Client: What is the starting design, and how does it sit?

Consultant: It is a 66-residue minibinder against a DUF3859 domain-containing protein from Rhodobacterales. Both the structures and the changes in binding come from computation, with nothing measured at the bench.

Client: For reference, the target is: MLRSVLALLLVSGPALAETAQYDPDRFEVTQGVFCEVPSSGRIEAPGTVAGHIELFAESPEFEWLTNVVPAVNGLSFGVKTEALDGMVYDGVVLTLTHPQFAESGATAQSYVTMLGGASSSINAYTFDTKEELATGTWSFTATRNGDILYSALFEVVPPEAAPEIASACGGLPIS

The starting binder is: QSFAEEFNEAFEEFLEEYREEKGLSEEEYEALKKFFSGDGIVNIQLIGFDHDRFVAFLRKFLEENQ

The two are predicted to dock like this:
Amino acid sequence: MLRSVLALLLVSGPALAETAQYDPDRFEVTQGVFCEVPSSGRIEAPGTVAGHIELFAESPEFEWLTNVVPAVNGLSFGVKTEALDGMVYDGVVLTLTHPQFAESGATAQSYVTMLGGASSSINAYTFDTKEELATGTWSFTATRNGDILYSALFEVVPPEAAPEIASACGGLPIS
Amino acid sequence: QSFAEEFNEAFEEFLEEYREEKGLSEEEYEALKKFFSGDGIVNIQLIGFDHDRFVAFLRKFLEENQ
């Protein structure tokens, strides 16, 4: 799922990384939110609560550039990463931490992914079940060979705290 | 000193503090280290991981590197 994103218009202002940390000489890291898009398939991911991750034929675009996420089903949020050297970084472990889920008891999940390439890559989480609507701080941390590539914080909030975003995707019912 | 080196040093200090604060056994501490390094990642093997404490570490690192 590669896109040529010459973020020429976005070249390298220093990231105001109030909620994300990364080496700006190596990566451009963007946090954002989007309405859930249909998946094109799945890969097994035993380190996740669902046991799999969704694949997408086309990389989704962020509809909102924010780290404040209303806890509503059908909304996705995550991190878009551009490797400024154009390299593909395989074997990346993405670790999510979050408030405890009421059913599974989980506070952390992880899976193997890749970052970079000729364009940016995206790693996102979609609220699909009621227990996933856990308000509080969530974190994404990407590591490769034990070295951190980025860390990012999100604030998942009640829907009324971000009503424009919360209502934008049709307010999908909790399954 | 690179970003990765600075973060990894801070994270190792966090892990040592976490071990002491939680009274982790050697086996529990090794399992925690393996989880974050990606060796043997399993969701069910996090043994009461203190997410709030980890978030506090991340926020402190962000503040110190602004």

Consultant: Three binder helices meet the target's strands and neighbouring loops. In helix 1, F3 and F7 lie against target I148, and N8 hydrogen-bonds to D147. In helix 2, F35 and F36 cover target T95. Helix 3 runs from H51, beside target T97, past R59, paired with target E155, to F61 and L62 at target Q21.

Client: What does F49W do in the first round?

Consultant: It is predicted to weaken binding. The binder's F49, in the loop before helix 3, only grazes target T97 and T107. Tryptophan rests on T107 but leaves T97, while binder I44 picks up target A108. The larger ring may fit poorly beside T97.

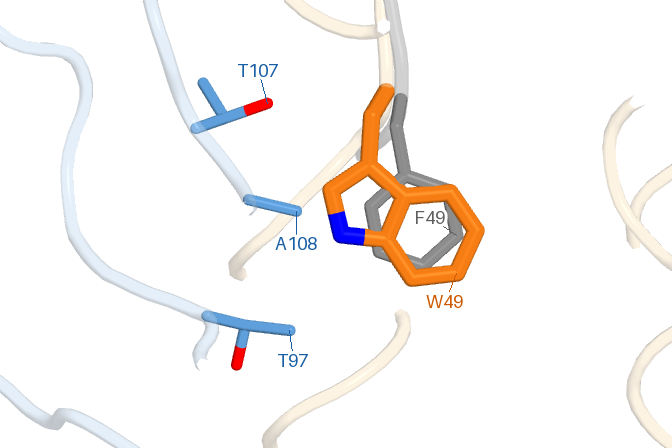
F49W near target T97, T107 and A108, with the old side chain gray, the new one orange and the target's residues blue. In every panel, a dashed line is a polar contact in that particular model; the text counts only contacts that most of the models share.

Client: And F49L?

Consultant: This also binds worse, by the model. Leucine sits against target T97, and its backbone hydrogen-bonds to T107. Those apparent gains don't explain the result, though phenylalanine's flat ring may support the loop better.

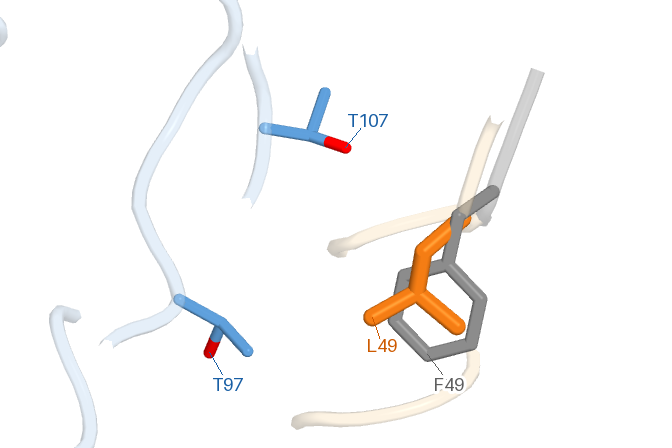
F49L beside target T97 and T107.

Client: What about F3R, in helix 1?

Consultant: Predicted binding is about the same. The binder's F3 lies across target Q21, Y22, D23 and I148. Arginine keeps only Q21, adding a hydrogen bond there and a salt bridge to E18. The pose shifts, bringing binder A4 onto target D23 and F7 onto Q21 and S151, but breaking the N8 bond to D147 and lifting F54 off T97. Gains and losses seem to cancel.

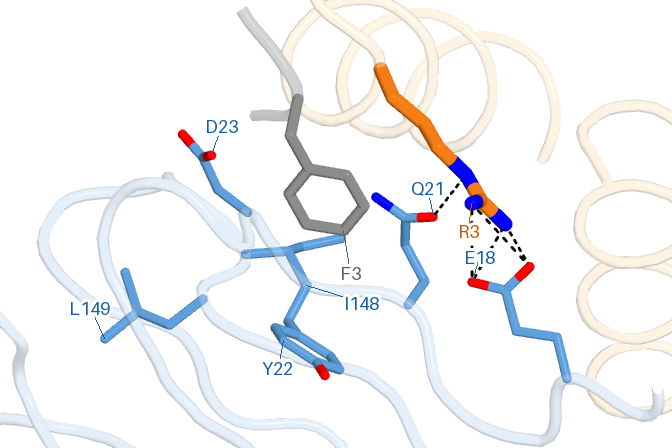
F3R among target E18, Q21, Y22, D23 and I148.

Client: And F3Q?

Consultant: That variant is less likely to bind, by the model. Glutamine keeps just a hydrogen bond to target Q21. The binder shifts again, with F7 reaching target Q21 and S151, and N8 trading D147 for the backbone of I148. Lacking arginine's salt bridge, glutamine probably cannot repay the loss of the ring.

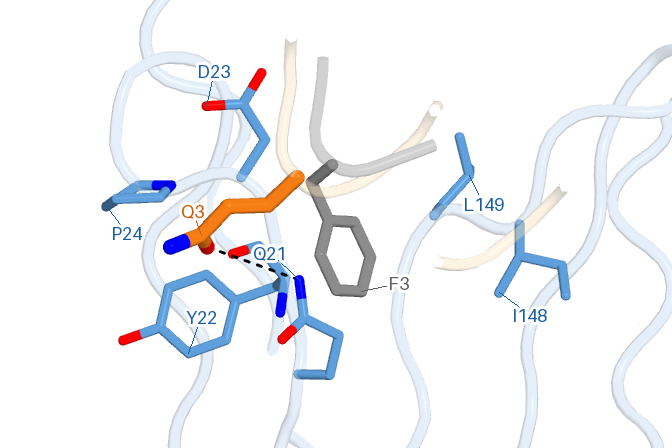
F3Q with target Q21, Y22, D23 and I148.

Client: How does H51N fare, in helix 3?

Consultant: It is predicted to strengthen binding and becomes the incumbent. Like histidine, asparagine touches target T97 and H98 and hydrogen-bonds to T97 and the T137 backbone. It gives up P99 and the bond to the H98 backbone, while binder F35 gains target Q109. The smaller side chain may let the surfaces settle together more comfortably.

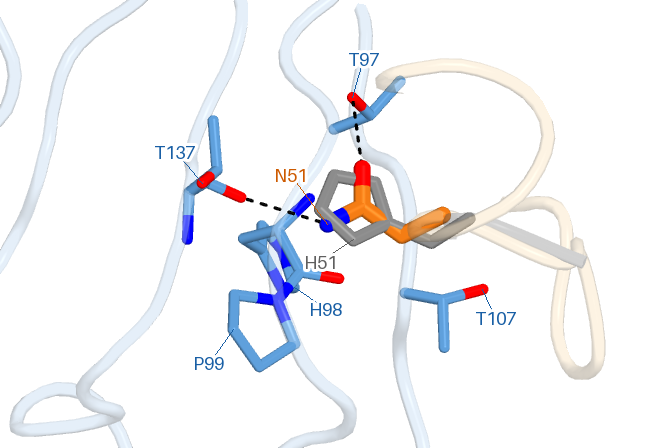
H51N next to target T97, H98, P99 and T137.

Client: What comes of L62I, further along that helix?

Consultant: The prediction hardly moves, so leucine stays. Both side chains touch target T19 and Q21, and isoleucine exchanges E18 for L153. At target I148, binder F11 replaces F3. Either branched hydrophobic residue seems to serve.

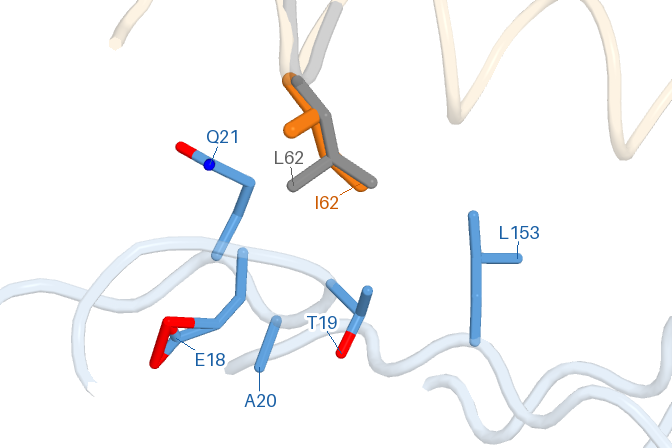
L62I with target E18, T19, Q21 and L153.

Client: What happens with N51F?

Consultant: Predicted binding falls sharply, and the model cannot place the binder with confidence. Phenylalanine's side chain cannot make asparagine's hydrogen bonds to target T97 and the T137 backbone, and its bulk probably crowds the site.

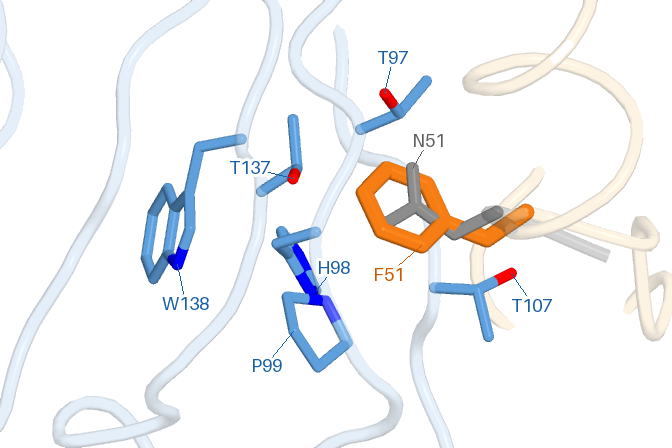
N51F near target T97, H98 and T137.

Client: And N51D?

Consultant: It too is far less likely to bind, by the model, and yields no reliable pose. Aspartate matches asparagine's size but is negatively charged and has no side-chain hydrogen to donate. That suggests the spot between target T97 and the T137 backbone needs a donor, or rejects the charge.

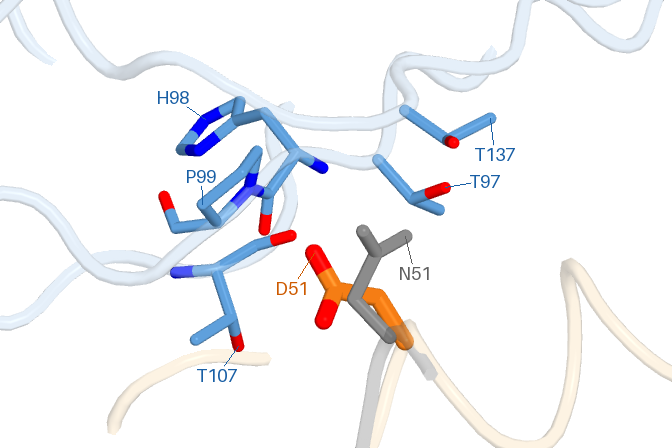
N51D laid onto the earlier design's pose, by target T97, H98 and T137.

Client: What does F7Y do in helix 1?

Consultant: It leaves predicted binding essentially unchanged and is not kept. Tyrosine stays on target I148 but loses phenylalanine's contact with S151, and the backbone of binder L62 gains a hydrogen bond to target Q21. The ring appears to do the work, with no evident benefit from the hydroxyl.

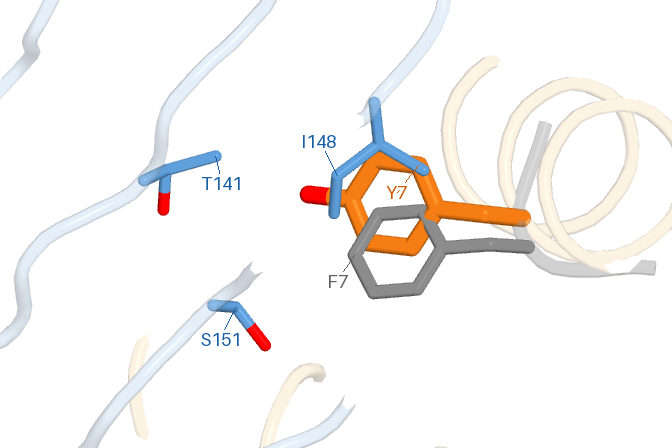
F7Y alongside target T141, I148 and S151.

Client: How about N51Q?

Consultant: The model expects much weaker binding. Yet glutamine reproduces asparagine's contacts, touching target T97 and H98 and bonding to T97 and the T137 backbone. The contacts offer no explanation, but fitting an extra methylene between the same partners may cause strain.

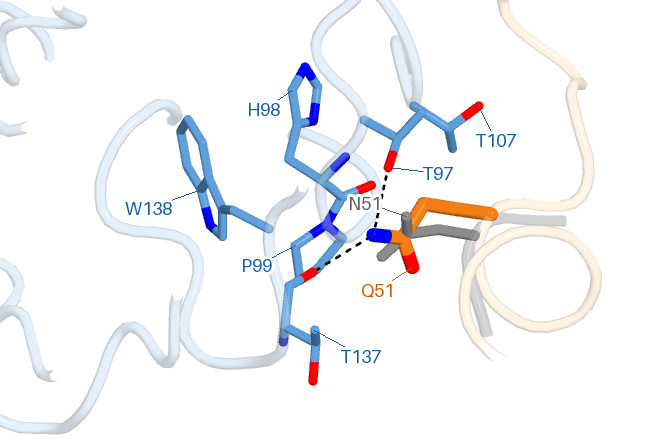
N51Q facing target T97, H98 and T137.

Client: What about L46R, in the loop before helix 3?

Consultant: It is predicted to bind better, making H51N+L46R the incumbent. The backbone of binder L46 hydrogen-bonds to target T107, whereas R46 has no lasting contact with the target. So the contacts don't account for the gain. Arginine might suit an exposed position better, or alter the loop's shape.

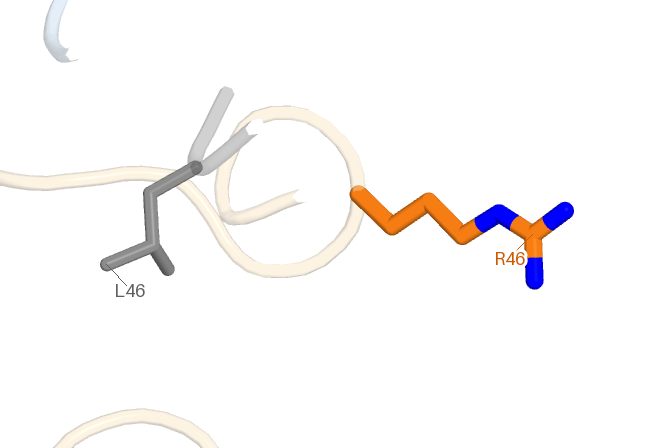
L46R with the old binder laid onto the new pose and no target residue close enough to draw.

Client: And F49M, in the same loop?

Consultant: Binding is predicted to weaken greatly, with no dependable pose. In the incumbent, F49 rests on target T97 and its backbone bonds to T107. Methionine is hydrophobic but flexible, and may not hold that arrangement as a rigid ring does.

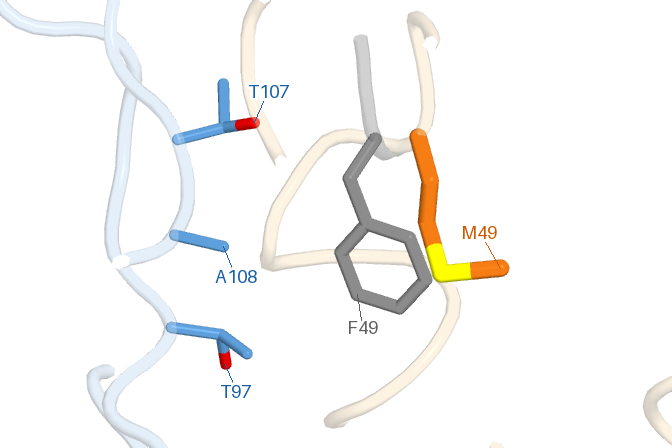
F49M laid onto the earlier design's pose, near target T97, T107 and A108.

Client: What does N51H do on this incumbent?

Consultant: Restoring histidine makes predicted binding much worse. It keeps asparagine's bonds to target T97 and the H98 and T137 backbones, and adds contact with P99. However, the pose shifts, and binder F3 and A4 leave target I148 and D147. The larger residue may gain its local contact at the expense of helix 1.

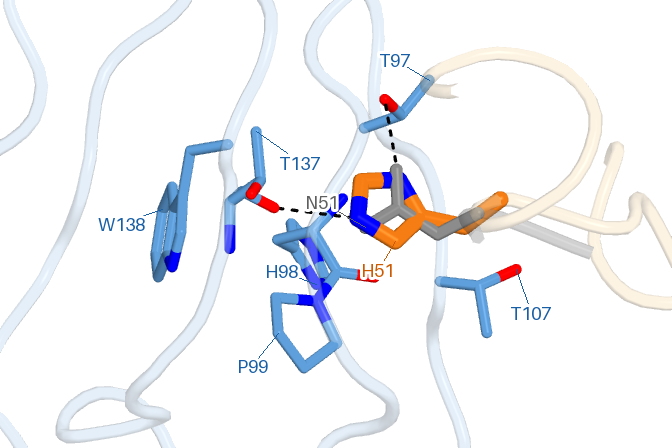
N51H amid target T97, H98, P99 and T137.

Client: How does R46G turn out?

Consultant: It is less likely to bind, by the model. Neither residue touches the target consistently, so any effect is presumably indirect. Arginine outranks both leucine and glycine in this binder loop, perhaps through its charge or its influence on the backbone.

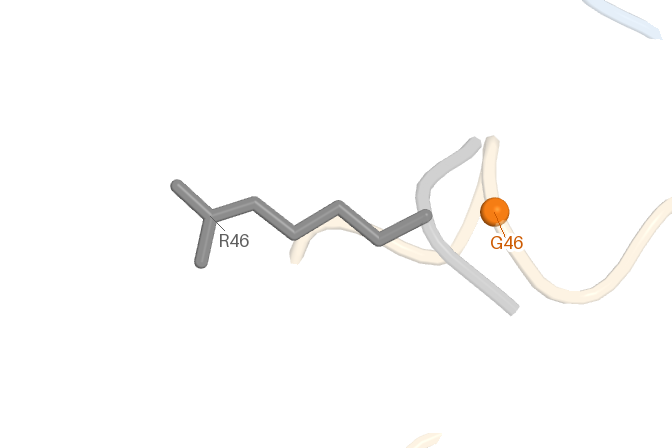
R46G, with no target residue near enough to be drawn.

Client: And R59E, in helix 3?

Consultant: A large loss of binding is predicted. The binder's R59 forms a salt bridge with target E155, hydrogen-bonds to T137 and leans on L153. Glutamate merely brushes L153. Reversing the charge removes those bonds and probably brings repulsion from E155.

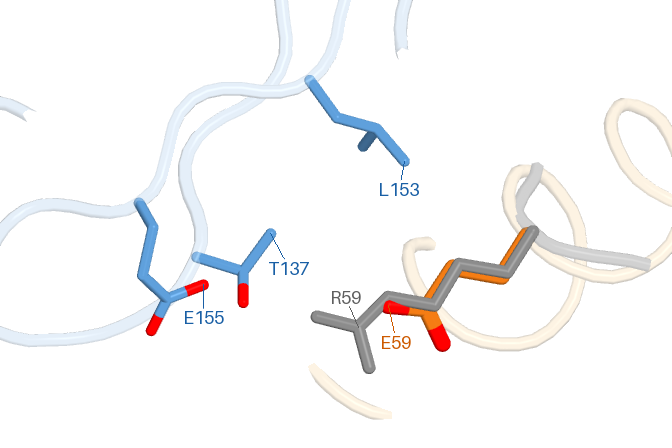
R59E opposite target T137, L153 and E155.

Client: What is the result of F49Q?

Consultant: The model predicts far weaker binding and finds no trustworthy pose. A flexible, polar amide replaces the binder ring that lies on target T97. With tryptophan, leucine and methionine also faring worse, the position seems to need phenylalanine's shape as well as its hydrophobicity.

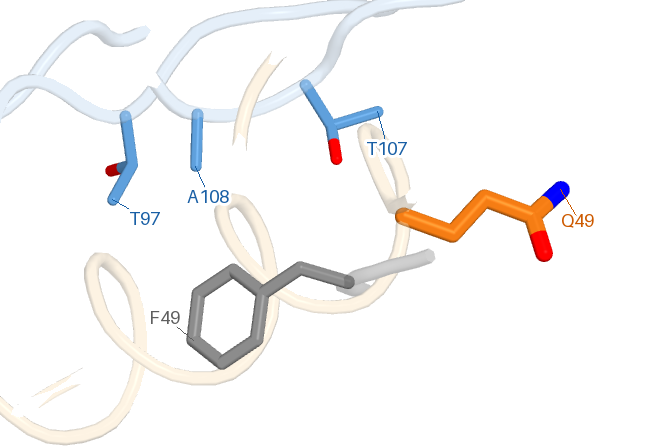
F49Q laid onto the earlier design's pose, beside target T97, T107 and A108.

Client: What about F7R?

Consultant: It is predicted to bind much worse. Phenylalanine covers target I148, while arginine finds no stable partner. The pose moves, and binder F3 and A4 lose target I148 and D147. Since tyrosine is tolerated, a ring against this hydrophobic side chain probably anchors helix 1.

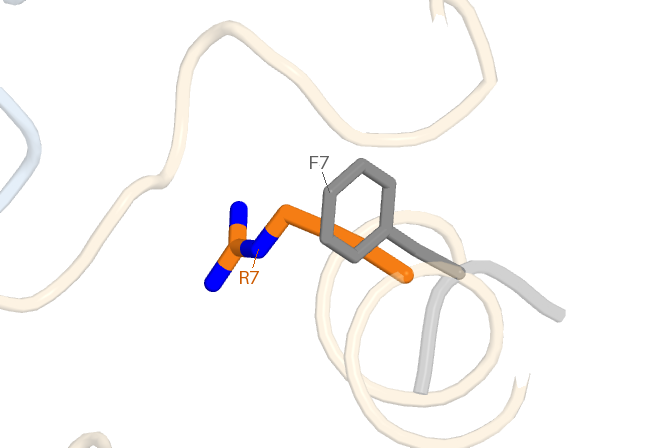
F7R with the old binder laid onto the new pose and no target residue within drawing range.

Client: And F36L, in helix 2?

Consultant: There is no clear change in predicted binding, so the incumbent stands. Leucine touches target T141 instead of T95 and keeps the backbone bond to T143. Binder F35 moves from target Q109 and S110 to T97, while I41 reaches S110. This patch seems able to repack around a smaller hydrophobic residue.

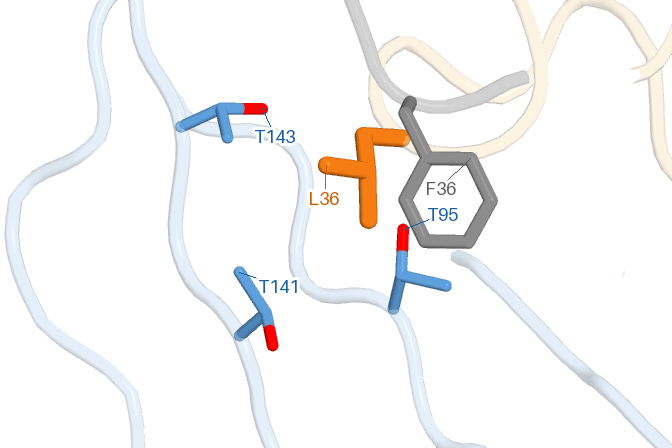
F36L with target T95, T141 and T143.

Client: Which design is best overall?

Consultant: H51N+L46R, which has a confidently modelled interface and is predicted to bind far better than the start. Its sequence is: QSFAEEFNEAFEEFLEEYREEKGLSEEEYEALKKFFSGDGIVNIQRIGFDNDRFVAFLRKFLEENQ

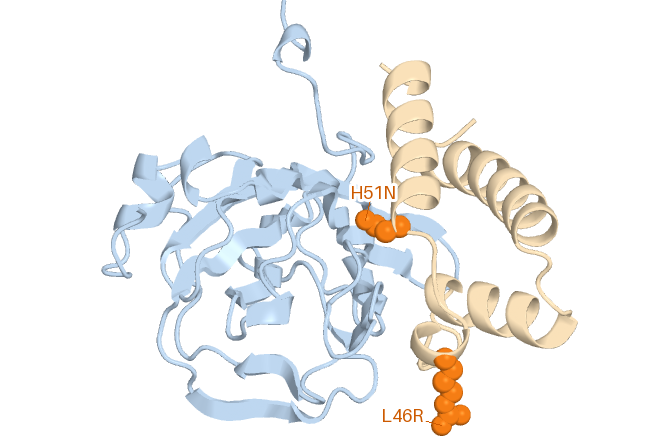
The whole final complex, with the target pale blue, the binder pale orange and the side chains changed by H51N+L46R as orange spheres.

Client: So what does this target want from a binder?

Consultant: Around target T97, the predictions favor phenylalanine at binder position 49 and a small, neutral hydrogen-bonding residue, asparagine, at 51. They also favor an aromatic ring at binder 7 against target I148, and arginine at 59 opposite target E155. Arginine is preferred at 46 too, without any steady contact.

There is more freedom at binder 36 and 62, where another hydrophobic residue does about as well, and at 3, where arginine can stand in for phenylalanine but glutamine falls short. The predictions argue against larger or acidic residues at 51, any of the tested replacements at 49, arginine at 7, glycine at 46 and a negative charge facing target E155.